# Refining a nanobody against a YCII-related domain

The target is a YCII-related domain-containing protein from Actinomycetes, and the sequence used here may be just one domain of it. Its site combines a helical stretch, rich in charged side chains, with neighboring loops and a little strand.

Target sequence: MATFAVTYTYSDATTAGRDEHRPRHVEFLKSVFEEGLLVKSGPFGPEEAPGALLIIKGENKVEVETLMNRDPFHQNNLIDQREIRQWNIFFGADQN

Starting nanobody (VHH) sequence: EVQLQASGGGLVQAGGSLRLSCAASGSNSYIFFAAWYRQSPGKERELVAKSVGKKIDYADSVKGRFTISNDAAKNTVDLQMNSLKPEDTAVYYCNALVLVYVGDYGTRENVWGQGTQVTVSS

Co-folded model of the target and the binder:
Amino acid sequence: MATFAVTYTYSDATTAGRDEHRPRHVEFLKSVFEEGLLVKSGPFGPEEAPGALLIIKGENKVEVETLMNRDPFHQNNLIDQREIRQWNIFFGADQN
Amino acid sequence: EVQLQASGGGLVQAGGSLRLSCAASGSNSYIFFAAWYRQSPGKERELVAKSVGKKIDYADSVKGRFTISNDAAKNTVDLQMNSLKPEDTAVYYCNALVLVYVGDYGTRENVWGQGTQVTVSS
Repeated sequence: MATFAVTYTYSDATTAGRDEHRPRHVEFLKSVFEEGLLVKSGPFGPEEAPGALLIIKGENKVEVETLMNRDPFHQNNLIDQREIRQWNIFFGADQN
Repeated sequence: EVQLQASGGGLVQAGGSLRLSCAASGSNSYIFFAAWYRQSPGKERELVAKSVGKKIDYADSVKGRFTISNDAAKNTVDLQMNSLKPEDTAVYYCNALVLVYVGDYGTRENVWGQGTQVTVSS
């Protein structure tokens, strides 16, 4: 099972939509975490453009794309740009 | 600032039941992990129950009698305590990892409640 870096970039035009859908978005993330597929995630800090980083386990990129398509933020067109890239961990591979 | 408010304690006879509740304050806060601990006078605080997603761990002394549950709608974590024994007498504390959002930004806070007294008489 490989590891993928998923990045979200948000537009300010959709901030209100994300506020509206955030409870269901958080529930989606909890479900992926409960499946053992969400390793780490969180929004970027306040000095960065708004967005998020999610570290996701999957067999391949298509599987991760299919999984992440279930995010209410994706389903409601609230993400300006989503990138999914396989990520090879060199340092910290044996750490949590 | 996020706070956890524990409630539901009190005096109950052995064999009775109590339901403790721990609520997170704030409209954009979300309980992610939650645990209940207890502490009797002169003893160390001990874990009673922990919920991390679907994974639930109980102390051996409470298995089958206590149930931890999350209510996402109320943003609470509850501890249902059945078949109470005098040795369950303690101050019960909730502890949670809370996700707090301000717009598209957020923080993660580990928060403790103040505690609620449970006293079980024989």

Residues are numbered sequentially along each chain, not by an antibody scheme. All structures and effects here were computed rather than measured, with each outcome drawn from a comparison of predicted interfaces.

In the starting model, the nanobody's CDR1 lay along target P23, V26, K30 and F33, and CDR2 touched target E34. CDR3 reached from target R18 and R22 to the loop running from G45 to P50. Each step mutated the current lead, the best design up to that point, and was compared with it.

## CDR1 and CDR2 beside the target helix

The first step, F33H/V52F/K54N, made no appreciable difference to the calculation. In CDR2, binder V52 had lacked a steady contact, whereas the larger F52 packed on target F33. N54 kept the lysine's contact with target E34 and added a hydrogen bond to its backbone. Binder position 33, in CDR1, had no stable partner before or after. The added contacts brought no net gain, and the starting design remained the lead.

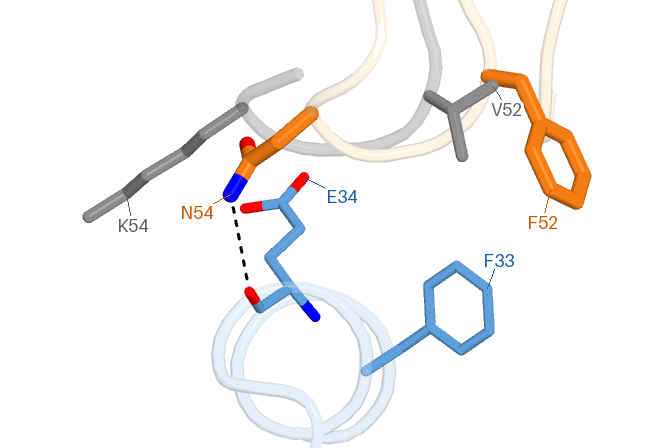
K54N and V52F are shown near target F33 and E34, with old side chains in gray, new ones in orange and target residues in blue. Throughout, dashed lines are the polar contacts of just the one model drawn; a bond that most other predictions lack is treated as absent in the text.

A34G, in CDR1, was neither favored nor disfavored. Neither alanine nor glycine made a lasting contact with the target. A hydrogen bond appeared elsewhere, between binder framework residue N70 and target K30, but the mutation was not kept.

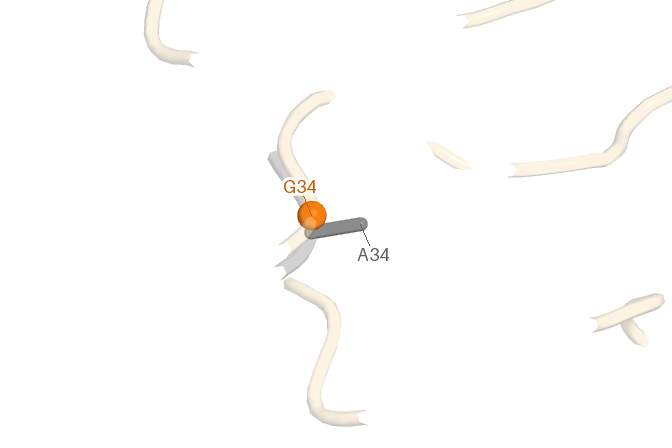
The site of A34G is shown, with no target residue close enough to be drawn.

The calculation was similarly indifferent to F33H/V52F/D57T. None of these binder positions touched the target consistently, either before or after. Even F52 missed the target ring it had met in the first step, suggesting that this contact was not secure in the starting background. The lead stayed as it was.

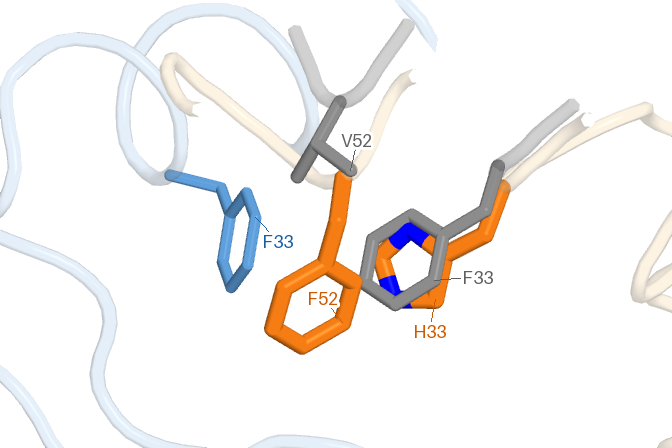
V52F and F33H are shown with target F33.

Next came F32A/F33H/K54N, which the calculation favored. Binder F32 had packed on target K30 and F33, while the much smaller alanine only grazed F33, as did the new H33. N54 now lay against target G36 instead of E34. The framework also joined in: binder N70 formed hydrogen bonds to target K30 and E34, and binder A72 packed on target E27.

Removing a bulky ring may have let the nanobody settle differently against the helix. F32A was the only one of these mutations not tried earlier, but it was never tested alone, so the credit belonged to the combination. All three were carried forward in the new lead.

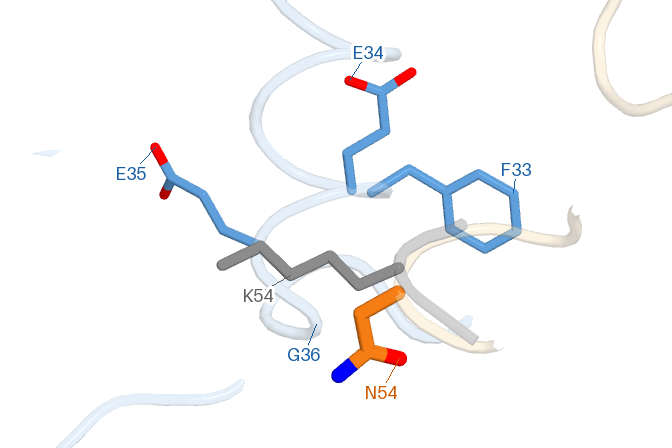
K54N is shown near target F33, E34, E35 and G36, with the old binder laid onto the new pose.

## CDR3 and the neighboring contacts

Y105D, in CDR3, was disfavored by the calculation. The tyrosine had packed on target G45, P46 and P50 and donated a hydrogen bond to the backbone of E48. Aspartate retained only the contact with P46, and the adjacent binder D104 lost its hold on target P50. An aromatic ring offers a broad face to proline and glycine, which a short, charged side chain probably could not replace. Y105 stayed.

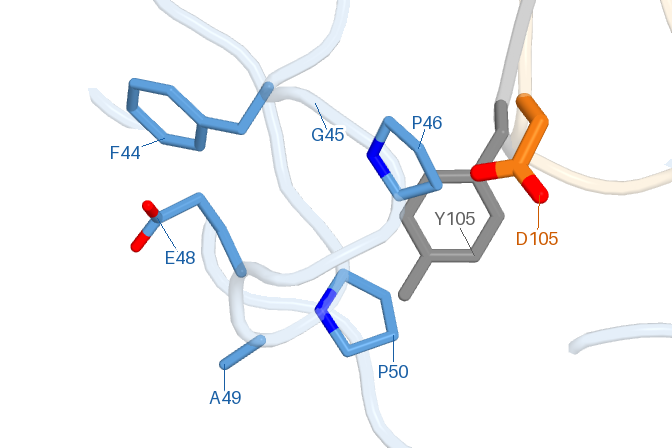
Y105D is shown beside the target loop containing G45, P46, E48 and P50.

The calculation strongly disfavored Y30F/G53R/D104E, which spanned all three CDRs. F30 kept the tyrosine's contacts with target P23 and V26 and added R22. R53 packed on target F33, which glycine had only brushed, while binder V52 lost F33, N54 lost G36 and N70 lost its hydrogen bond to E34.

In CDR3, E104 preserved the aspartate's salt bridges to target R18 and R22 and its contact with P50, but no longer packed on Y10 or R18. Either crowding in CDR2 or the longer acid could have been costly, and this step could not separate the three mutations. None was kept.

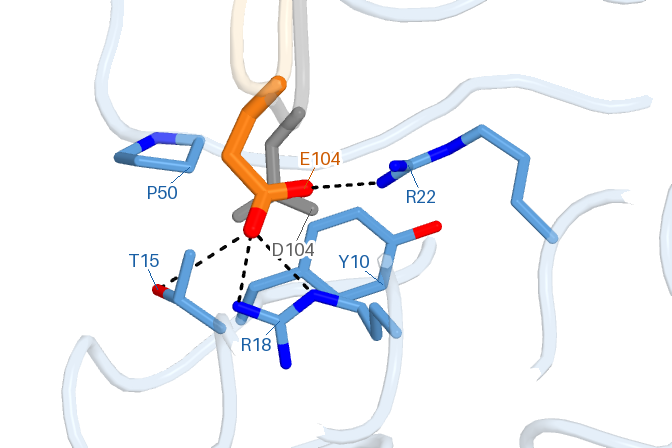
D104E is shown among target Y10, T15, R18, R22 and P50.

G103Y on its own was also heavily disfavored. The backbone hydrogen bond from this CDR3 position to target R22 survived, and the new ring packed on target T15. However, binder Y101 lost target V26, and framework residues N70 and A72 both lost target K30. Glycine can adopt backbone angles that other residues find difficult, so replacing it may have altered the loop and shifted the binder. The lead kept G103.

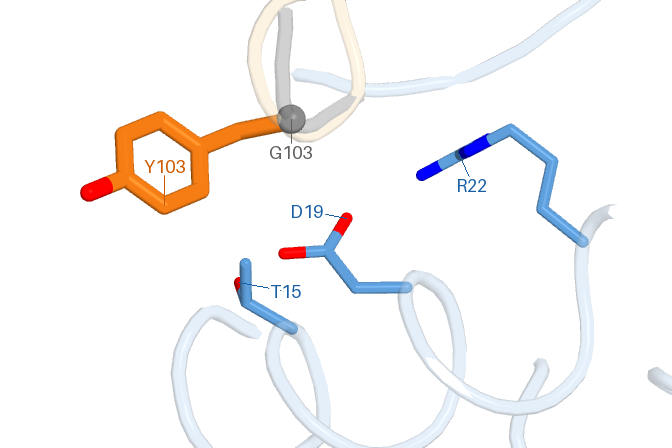
G103Y is shown near target T15, D19 and R22.

## Around target F33 and the proline-bearing loop

With G53D, the calculation disfavored the variant. Where glycine had lightly touched target F33 and E34, aspartate packed on F33. Binder N54 moved from target G36 to F33, V52 lost F33, and N70 lost its hydrogen bond to K30. In CDR3, Y101 gained target P43, but D104 came close to the like charge of target D12.

The lead was unchanged. Both arginine and aspartate at binder position 53 had been accompanied by the loss of the V52 and N54 contacts, which suggested a shortage of room rather than a preference for either charge.

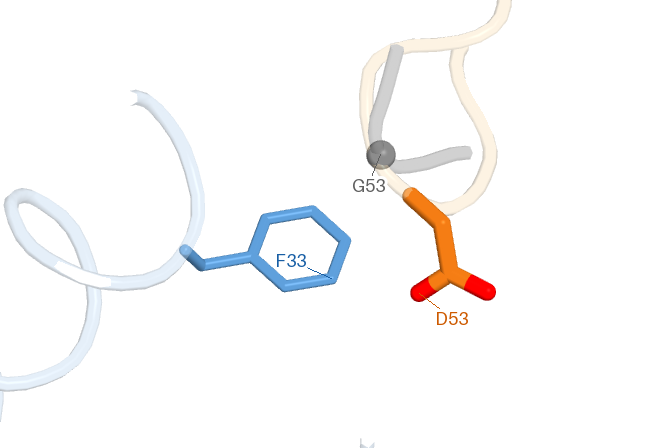
G53D is shown beside target F33, with the old binder laid onto the new pose.

V52F, now tested alone, was favored by the calculation and entered the lead. In this background valine already packed on target F33, and phenylalanine kept the same partner, presumably offering it a broader nonpolar surface. The mutation had twice been part of neutral combinations on the starting design. Its value may therefore have depended on the pose that came with F32A/F33H/K54N.

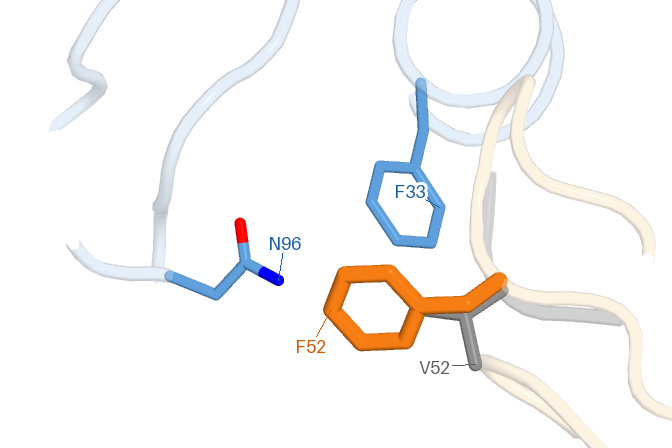
V52F is shown with target F33 and N96.

Back in CDR3, Y105E was disfavored. Like aspartate, glutamate touched only target P46, giving up G45, P50 and the hydrogen bond to the E48 backbone. Binder D104 again lost target P50, and a new contact between binder N70 and target E34 did not compensate. Since acids of both lengths had fared worse, extra reach seemed no substitute for the ring and its hydroxyl. The tyrosine was retained.

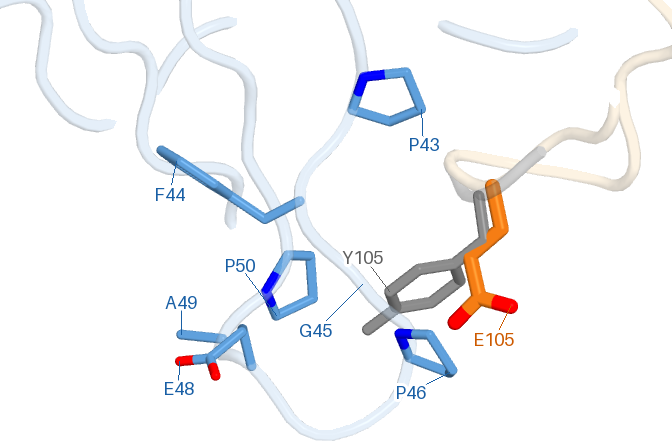
Y105E is shown against target G45, P46, E48 and P50 and their neighbors.

A second try of A34G was favored by the calculation, and the mutation joined the lead. As before, binder position 34 had no steady target contact with either residue, so the contacts did not explain the gain. An indirect effect on CDR1 was possible. The same mutation had been neutral in the starting design, showing how much an outcome could depend on the surrounding sequence.

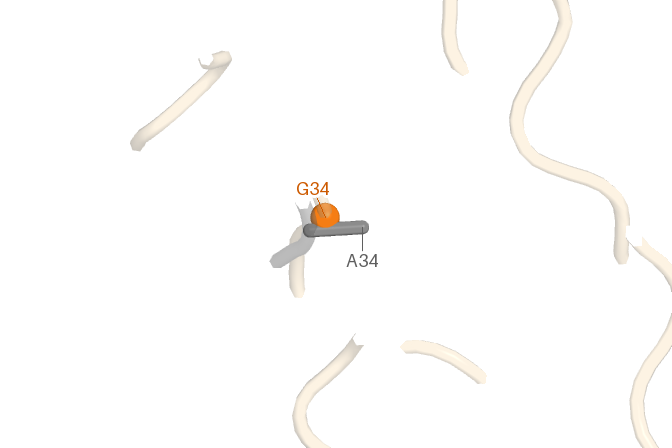
Binder position 34 is shown for A34G, without any target residue in drawing range.

## CDR3 against target R18 and R22

G103P was strongly disfavored by the calculation. Proline kept the backbone hydrogen bond to target R22 and packed on T15. Binder Y30 gained target R22, while binder D104 gained a hydrogen bond to T15 and lost P50. Proline and tyrosine differ greatly, yet both fared far worse here, pointing to a need for glycine's small size or backbone freedom. The mutation was dropped.

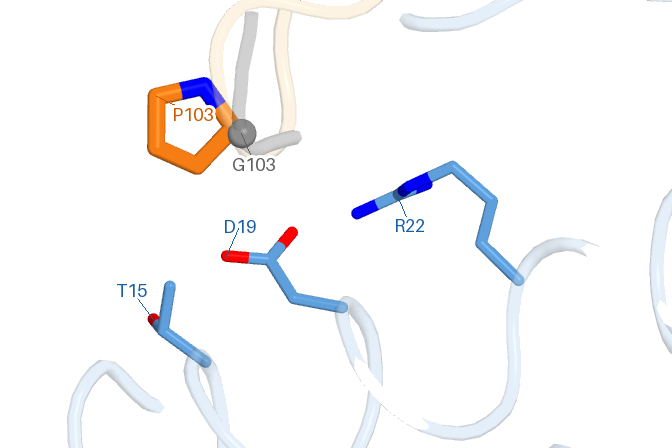
G103P is shown beside target T15, D19 and R22.

The calculation also came down heavily against G103Y/D104W/Y105F. The model gave no reliable placement for these residues, so their new contacts could not be interpreted. Chemically, the mutations removed the flexible glycine, the acid that had paired with target R18 and R22, and the hydroxyl that had presumably bonded to the E48 backbone. The lead stood.

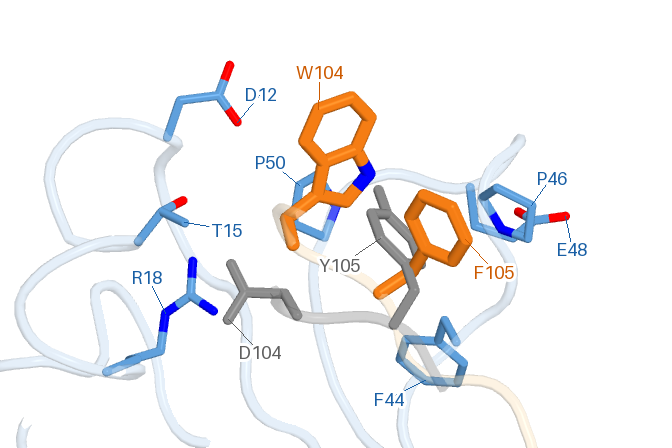
D104W and Y105F are shown with target residues including T15, R18, P46 and P50.

I31V/F52M/G103A was likewise strongly disfavored and set aside. Each mutated residue kept its contact: V31 its backbone hydrogen bond to target K30, M52 its packing on F33, and A103 its backbone hydrogen bond to R22. Binder H33 lost target F33, and binder Y30 gained R22. These small shifts did not account for so large a drop. Loss of G103 was a plausible cause, given the earlier steps, but the other two mutations could have contributed.

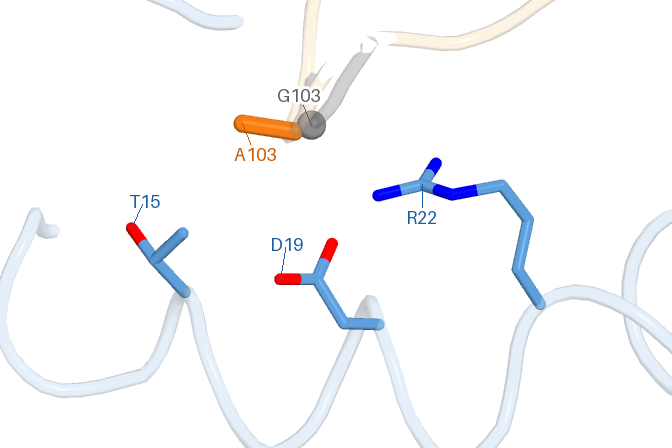
G103A is shown near target T15, D19 and R22.

For Y101M, the result was again unfavorable, though less severely. The CDR3 tyrosine had packed on both target R22 and V26, whereas methionine reached only R22. A flat ring probably spanned these two side chains better than a narrow, flexible chain did, and Y101 remained in the lead.

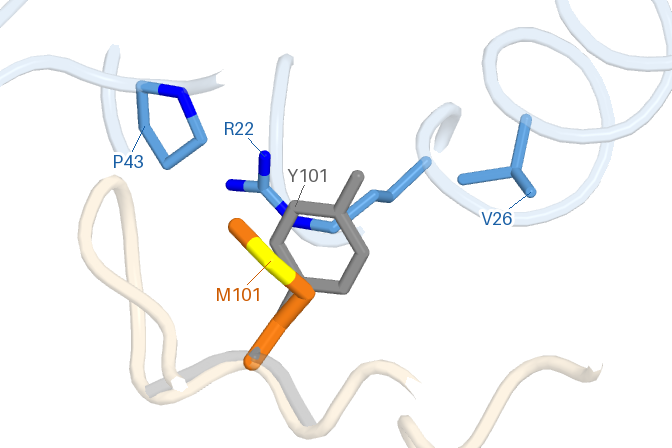
Y101M is shown with target R22, V26 and P43.

D104L was strongly disfavored by the calculation. Leucine is close to aspartate in shape but uncharged, and both salt bridges to target R18 and R22 disappeared. It kept target P50 but packed on S11 and D12 instead of Y10 and R18. The binder also lost the hydrogen bonds from G103 to R22 and from N70 to E34, along with the contact between Y101 and V26.

New hydrogen bonds from binder N28 to target D19 and R22, and packing of binder Y30 on R22, did not make up for this. The aspartate appeared to anchor CDR3, and it was retained.

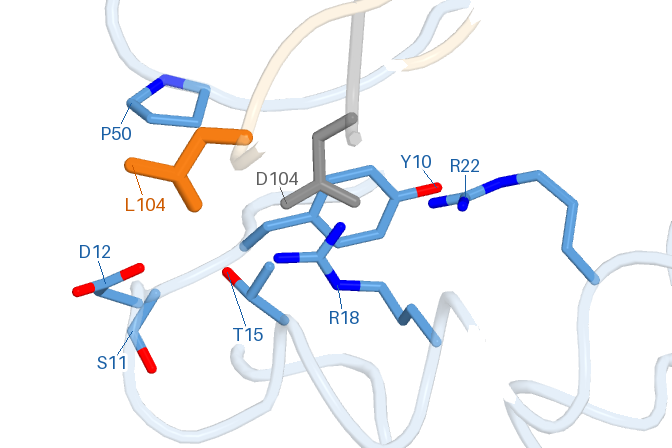
D104L is shown among target Y10, S11, D12, R18, R22 and P50.

## The interface as a whole

The best design overall carried F32A/F33H/A34G/V52F/K54N. The calculation favored it over the start by a wide margin, and its interface was predicted with confidence.

Final nanobody sequence: EVQLQASGGGLVQAGGSLRLSCAASGSNSYIAHGAWYRQSPGKERELVAKSFGNKIDYADSVKGRFTISNDAAKNTVDLQMNSLKPEDTAVYYCNALVLVYVGDYGTRENVWGQGTQVTVSS

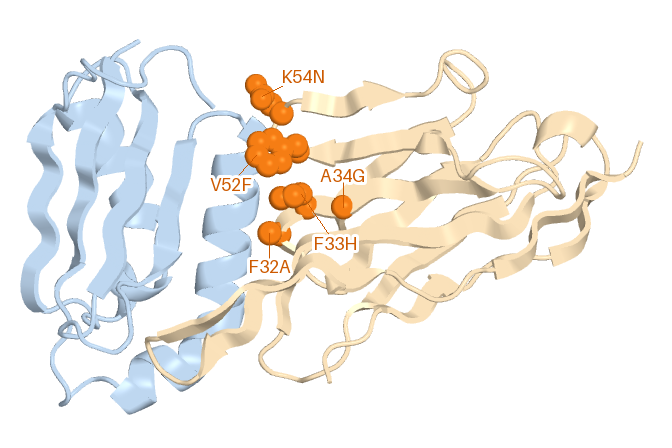
The final complex is shown with the target in pale blue, the binder in pale orange and side chains that differ from the start as orange spheres.

In CDR3, the predictions favored glycine at 103, with its backbone bonded to target R22, and aspartate at 104, paired with target R18 and R22. They preferred tyrosine on either side, at 101 against target R22 and V26 and at 105 against the G45–P50 loop.

Along the helix, they favored an aromatic ring at binder position 52 against target F33, glycine at 53 and, in the later background, glycine at 34. Binder A32, H33 and N54 were favored as a set. The modelled interface also drew on binder Y30 against target P23 and V26, the I31 backbone at K30, and framework N70 and A72 beside E34, E27 and K30, although their individual importance was not tested.

The changes to avoid, according to the predictions, were replacing binder G103, making position 104 hydrophobic, putting an acid at 105, trading the ring at 101 for methionine, and placing a charged side chain at 53.